# Recognition of an archaeal PRC-barrel protein by an antibody Fv

Target, an archaeal PRC-barrel domain-containing protein: MVLELNVTERKDVITKDGKKIGTLIGANVDTKTWTVLTLVVEVFKEVIEDLKIKKSVLKAPKITLKTDIVSVVGDVVQLSVDIKELKDYI

Starting Fv: VH: EVQLVESGGGLVQPGGSLRLSCAASGFTFDDYRMHWVRQAPGKGLEWVASISLFVDSTSYADSVKGRFTISADTSKNTAYLQMNSLRAEDTAVYYCARDMKELSVPLYALDYWGQGTLVTVSS VL: DIQMTQSPSSLSASVGDRVTITCRASQSISYYFAWYQQKPGKAPKLLIYSASYLQSGVPSRFSGSRSGTDFTLTISSLQPEDFATYYCQQYGGKGHRLTFGQGTKVEIK

In silico complex, binder last:
Amino acid sequence: MVLELNVTERKDVITKDGKKIGTLIGANVDTKTWTVLTLVVEVFKEVIEDLKIKKSVLKAPKITLKTDIVSVVGDVVQLSVDIKELKDYI
Amino acid sequence: EVQLVESGGGLVQPGGSLRLSCAASGFTFDDYRMHWVRQAPGKGLEWVASISLFVDSTSYADSVKGRFTISADTSKNTAYLQMNSLRAEDTAVYYCARDMKELSVPLYALDYWGQGTLVTVSS
Amino acid sequence: DIQMTQSPSSLSASVGDRVTITCRASQSISYYFAWYQQKPGKAPKLLIYSASYLQSGVPSRFSGSRSGTDFTLTISSLQPEDFATYYCQQYGGKGHRLTFGQGTKVEIK
């Protein structure tokens, strides 16, 4: 069973090439292993438009990202990919 | 009930073209990612291509890149695989499959598969 | 691309045997991993997703586990309907690219 957890501190999410795409708002957790499967990121409107993300069933402009593209979690969430590659990981 | 039905397979000469179709029903097609996976006679599974309509993203295996094009028509709930410049090594059963989700969360597995359609490339 | 090394390529076993099949990924793929069963003339059927979760309708004699980059499918007591070919699959690579293992054929002894 996958459980969506929310975070209290909304860290900025930044691509390898330094583009701020939005903020971390939560994670999807596998309740059997208690392992984070994906991060939930609320993305800026301009990022949605630039990546041509369709909002089909979501009530908010948020995406899920595989955790294997997260290089550092500190004051910000640093991704290991450039913004032009980001859609390949959504 | 989720169903995927492939069609369009057949016999074709090397250098020829075919277009495969995958008709989907029983789910909201636009919300899912779809894949084509092939299996040569007596061989294992080989991923071919994937498409997501909700992020405008396609991906291809290196063995087919430049020759095959995955596409979809959301008004018909149908995915397509246009196969050009066909070679003997493209001979396989071609399956379409759905990328799994639970409560809108992707789970990165193929939960439903079609029955497959046979493509034979020979002189 | 991420390579999946599946072993063994085939095995012979009797009904009631414990069967173990392994896959090793060439790099970390976290839990982006699945197991499939395929019988002759049929499409593959999803058995396990996220390395260890049973798909709906899959018997509890099937289990999956992960240790680092090593993934294991176990059938605790082999049944006649379990004679099939099994494939592992990774989804941890770039984009929506998948890689399957070469398969393990489980045959009646």

The site comprised target strand residues V2, L37, T38, T64 and K66, loops around K32 and K54, and the C-terminal stretch K87 to I90. Numbering is sequential along each chain and follows no antibody scheme. All structures and outcomes were computed, and no affinity was measured. Each variant was built on the parent, the best design up to that point.

## 1. Heavy-chain S104W

For the S104W variant, predicted binding grew stronger. The CDR-H3 serine had made no consistent contact, whereas tryptophan lay against target V40, K59, K62, I63 and T64, and neighbouring heavy-chain P106 also reached T64. The broad indole probably covered nonpolar surface beyond the reach of serine. This variant became the parent.

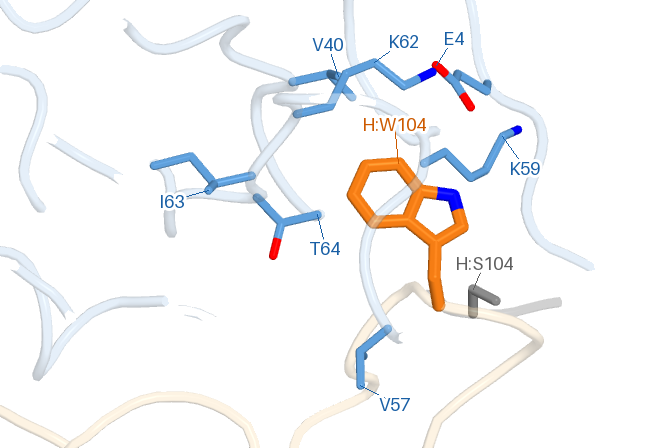
Heavy-chain S104W near target V40, K59, K62, I63 and T64, with the old side chain gray, the new one orange and target residues blue. These views use one predicted model apiece and draw its polar contacts as dashes; the description keeps to bonds found in a majority of the models.

## 2. Heavy-chain D31Y + P106L

D31Y + P106L sharply reduced predicted binding. In the parent, D31 formed a salt bridge with target K54 and touched V57, while P106 rested on target T64. The variant could not be placed reliably, so its contacts were unknown. Losing either the charge pair or proline's restraint on CDR-H3 may have mattered. Both substitutions were discarded.

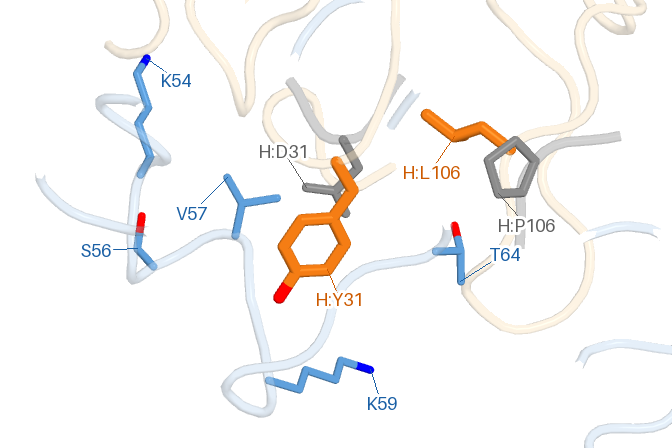
Heavy-chain D31Y + P106L, with target K54, V57 and T64.

## 3. Light-chain G93I

The Fv carrying G93I was predicted to underperform the parent and was dropped. Glycine had only grazed target K66 and Y89, while isoleucine met target D68. A backbone hydrogen bond to K66 passed from light-chain Y91 to G92, suggesting that the branched side chain disturbed CDR-L3.

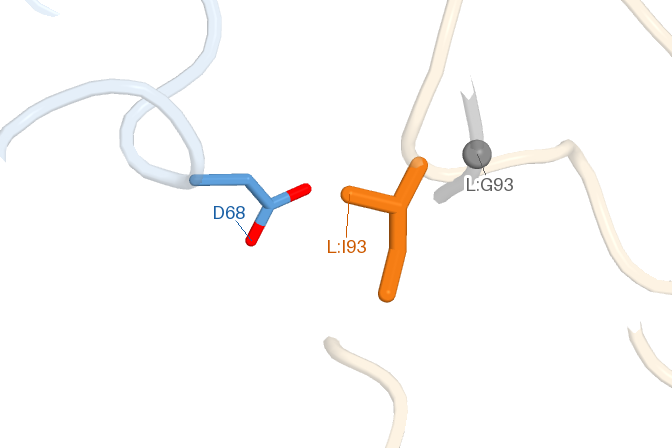
Light-chain G93I beside target D68.

## 4. Heavy-chain S57G + light-chain Y31T

Introducing S57G + Y31T left predicted affinity about the same, and the parent was retained. Glycine gave up serine's hydrogen bond to target D88 and most of its contact with K87. Threonine merely brushed target T35, against which tyrosine had packed. Neither original side chain appeared indispensable, although opposing effects could have cancelled.

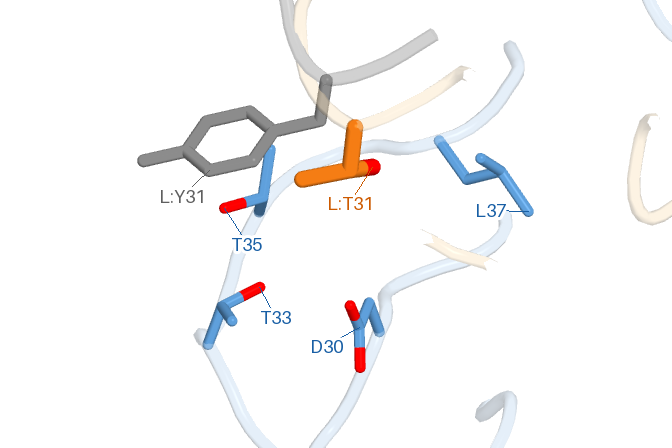
Light-chain Y31T near target T33, T35 and L37.

## 5. Light-chain Y53N

With Y53N, modelled binding strengthened. The CDR-L2 tyrosine had lain across target M1, D30 and K32, hydrogen-bonding to the M1 backbone. Asparagine kept the K32 contact and hydrogen-bonded to D30, so a compact amide apparently suited this charged patch better than a ring. The substitution was carried forward.

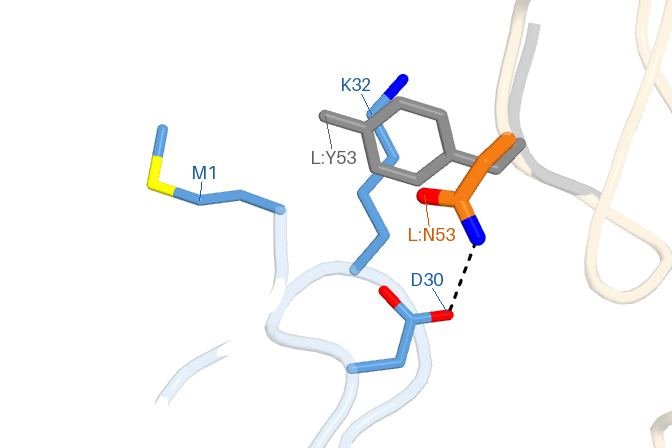
Light-chain Y53N among target M1, D30 and K32.

## 6. Heavy-chain L53I + light-chain N53H

L53I + N53H lowered predicted binding and was set aside. Isoleucine, like leucine, scarcely reached target K54. Histidine preserved asparagine's contacts with target D30 and K32 and added a hydrogen bond to the M1 backbone. Elsewhere, the Fv gained contacts with target I90 but lost packing on V2 and a hydrogen bond to K87. These mixed changes did not clearly explain the decline.

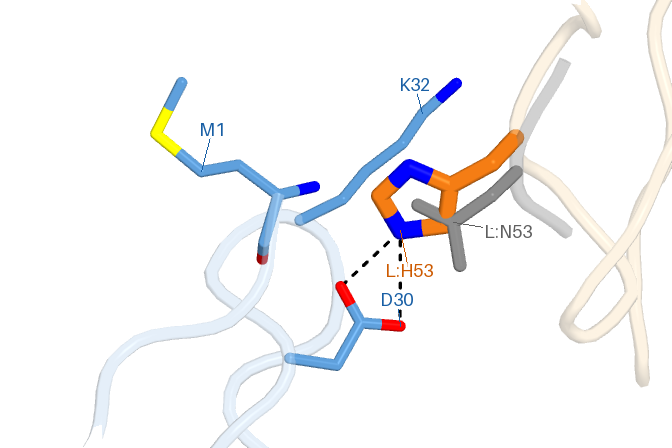
Light-chain N53H with target M1, D30 and K32.

## 7. Heavy-chain S57T + light-chain Y31R

The S57T + Y31R variant fell below the parent in predicted binding and was not kept. Threonine leaned on target K87 in place of serine's hydrogen bond to D88. Arginine retained tyrosine's contact with target T35 but not T33. Extra positive charge may have been unwelcome on this lysine-rich face, though the pairing left the cause open.

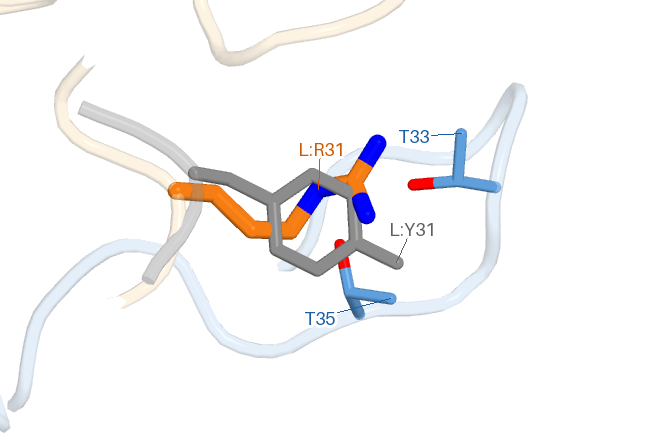
Light-chain Y31R beside target T33 and T35.

## 8. Heavy-chain V105A + light-chain G95S

Introducing V105A + G95S decreased computed affinity, so the parent stood. Alanine lost valine's packing against target V2 and N28, and heavy-chain E102 also let go of V2, although heavy-chain L107 moved onto it. Serine made a backbone-to-backbone hydrogen bond with target D88, which glycine had only skimmed, while heavy-chain S57 lost its bond there. The gains plausibly failed to repay the lost packing.

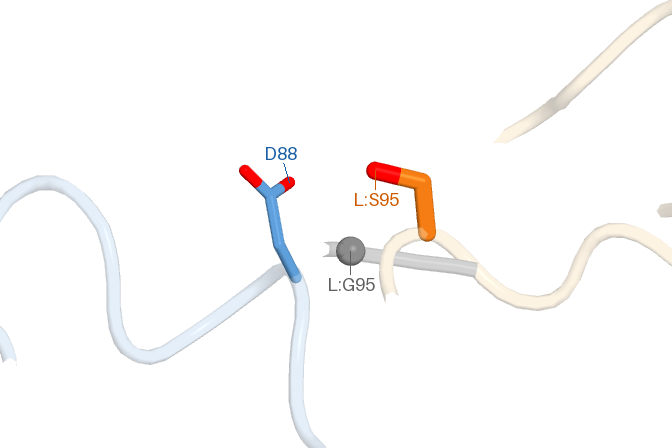
Light-chain G95S beside target D88.

## 9. Heavy-chain F54D + light-chain Y31D

For F54D + Y31D, predicted binding weakened, and the pair was dropped. Heavy-chain D54 kept the backbone hydrogen bond to target K54 and formed a salt bridge with K55, but surrendered phenylalanine's packing on V57 and L58. Light-chain D31 largely lost tyrosine's contacts with target T33 and T35. A new charge pair seemed a poor exchange for aromatic packing.

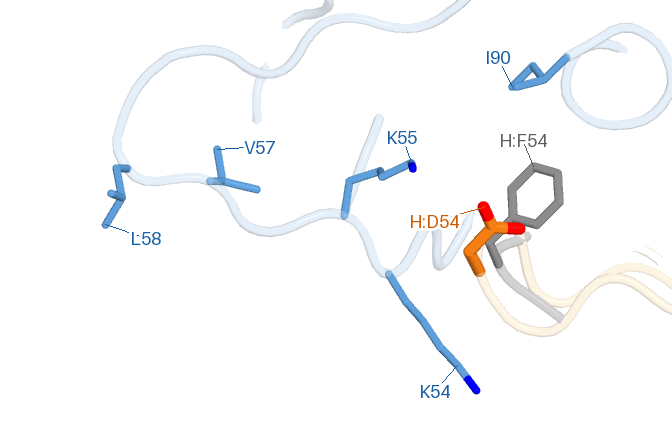
Heavy-chain F54D near target K54, K55, V57 and L58.

## 10. Light-chain S30H + G93S

S30H + G93S boosted predicted binding, giving a new parent. Both original residues had made only glancing contact. Histidine hydrogen-bonded to the target V36 backbone and packed against L37, while S93 settled on target Y89. Serine may have fitted where the bulkier isoleucine had not, but its contribution was not isolated.

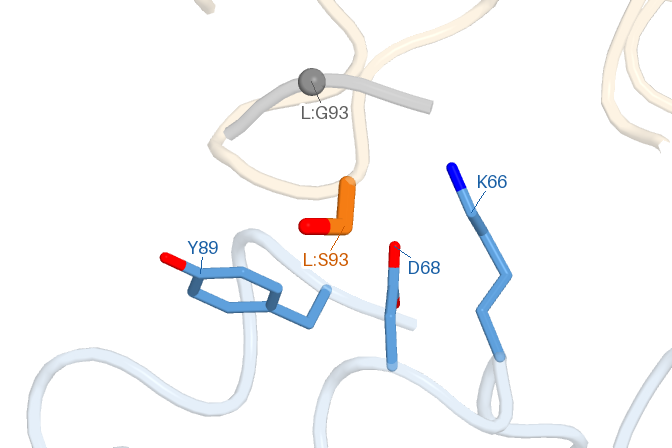
Light-chain G93S near target K66, D68 and Y89, with the old binder laid onto the new pose.

## 11. Heavy-chain Y108K

The Fv carrying Y108K was predicted to bind far less well than the parent and was rejected. Tyrosine had packed against target T38 and K66, whereas lysine brought a like charge close to K66. Heavy-chain W104 also lost contact with target V40 and T64. Repulsion probably compounded the loss of the ring.

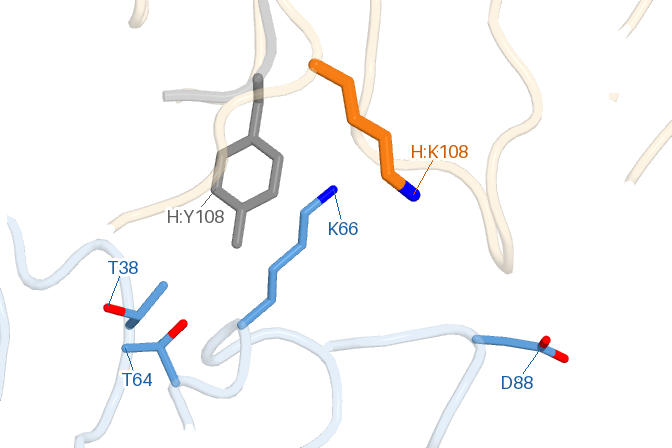
Heavy-chain Y108K near target T38, T64 and K66.

## 12. Heavy-chain Y108W

Introducing Y108W greatly decreased predicted affinity, so tyrosine stayed. Tryptophan held target T38 but not K66. Heavy-chain P106 lost its contact with target T64, and light-chain H30 its bond to target V36. Aromatic character alone seemed insufficient, perhaps because the larger ring displaced the surrounding loops.

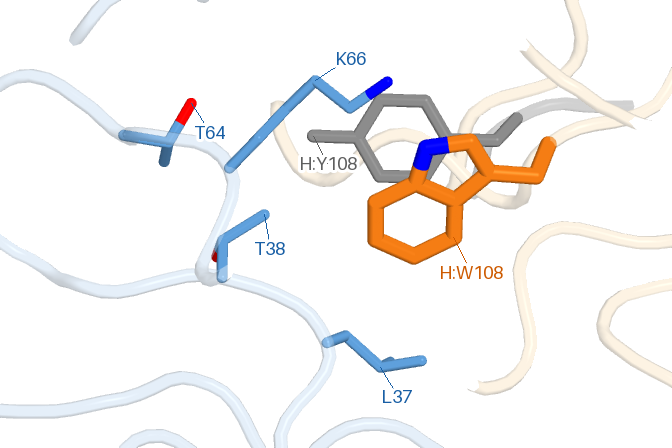
Heavy-chain Y108W with target L37, T38, T64 and K66.

## 13. Heavy-chain S57R

With S57R, modelled binding diminished, and serine was retained. Arginine replaced the hydrogen bond to target D88 with a salt bridge but pressed against the like-charged K87, which lost its bond to the heavy-chain D56 backbone. Together with the glycine and threonine variants, this suggested that small size mattered more here than bonding to D88.

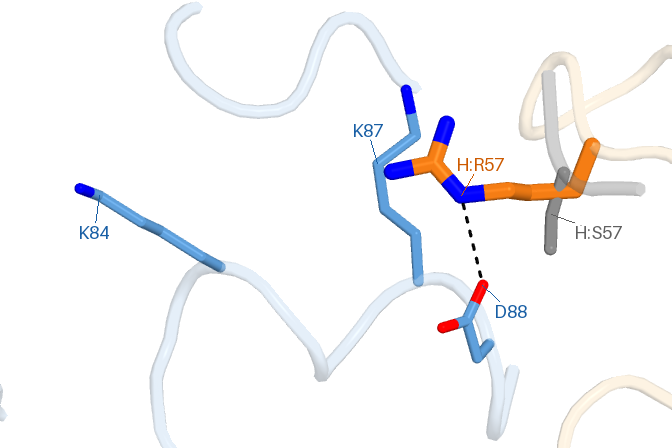
Heavy-chain S57R near target K84, K87 and D88.

## 14. Light-chain H30S + Y32W

H30S + Y32W reduced predicted binding and was not adopted. The return to serine removed histidine's contacts with target V36 and L37. Tryptophan packed on target L37 and T38 but lacked tyrosine's K66 contact and its hydrogen bonds to the L37 and T67 backbones. Losing backbone recognition at either position could have explained the decline.

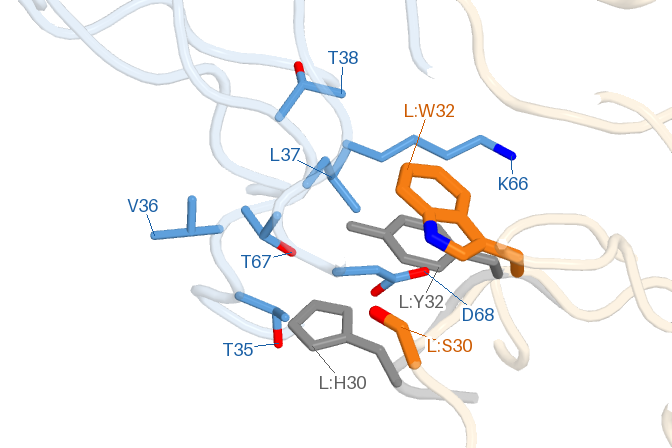
Light-chain H30S + Y32W near target V36, L37, T38, K66 and T67.

## 15. Heavy-chain F54Y + D99L

The Fv carrying F54Y + D99L outperformed the parent in predicted binding and replaced it. Tyrosine preserved phenylalanine's backbone hydrogen bond with target K54 and packing on I90, and also reached I53. Heavy-chain R33 lost its bond to the I90 backbone. Neither residue at position 99 consistently touched the target, so any effect there was presumably indirect. The gain could not be assigned to one substitution.

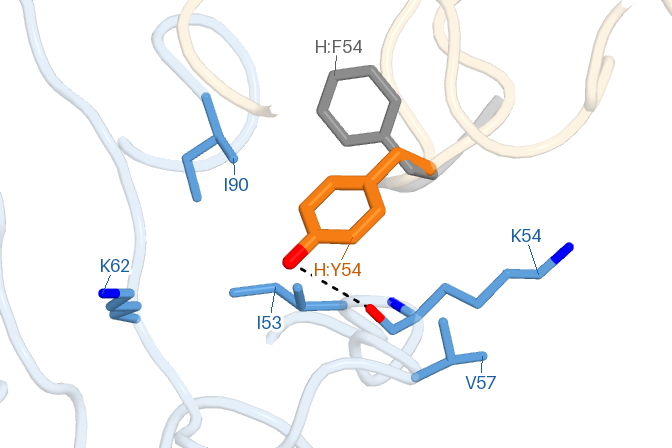
Heavy-chain F54Y near target I53, K54 and I90.

## The resulting interface

Variant 15 was the best overall, with a confidently modelled interface and far better predicted binding than the starting Fv. It carried heavy-chain F54Y + D99L + S104W and light-chain S30H + Y53N + G93S.

Final Fv: VH: EVQLVESGGGLVQPGGSLRLSCAASGFTFDDYRMHWVRQAPGKGLEWVASISLYVDSTSYADSVKGRFTISADTSKNTAYLQMNSLRAEDTAVYYCARLMKELWVPLYALDYWGQGTLVTVSS VL: DIQMTQSPSSLSASVGDRVTITCRASQSIHYYFAWYQQKPGKAPKLLIYSASNLQSGVPSRFSGSRSGTDFTLTISSLQPEDFATYYCQQYGSKGHRLTFGQGTKVEIK

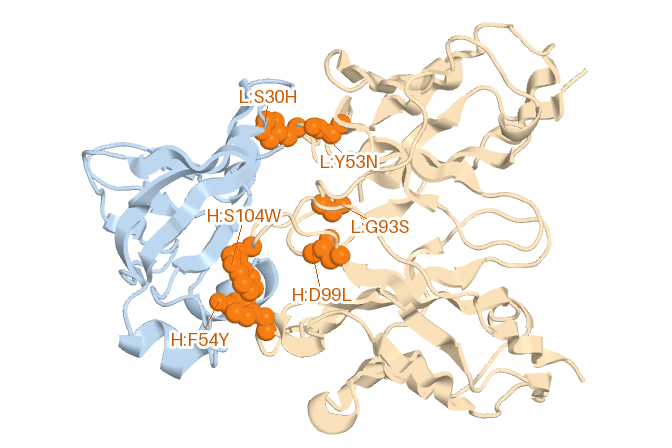
The final complex, with the target pale blue, the binder pale orange and side chains that differ from the start as orange spheres.

The predictions favored tyrosines around target K66, most clearly heavy-chain Y108 and probably light-chain Y32, which also bonded to the target backbone. Single substitutions supported a compact amide at light-chain 53, facing target D30, and tryptophan at heavy-chain 104, although its packing was not evident in the final model. Paired substitutions gave weaker support to an aromatic ring at heavy-chain 54, to keeping heavy-chain D31, V105 and P106, and to histidine at light-chain 30.

Small residues were preferred at heavy-chain 57 and light-chain 93. The predictions argued against placing positive charge beside target K66 or K87, enlarging the central tyrosines to tryptophan, and trading aromatic packing for a salt bridge.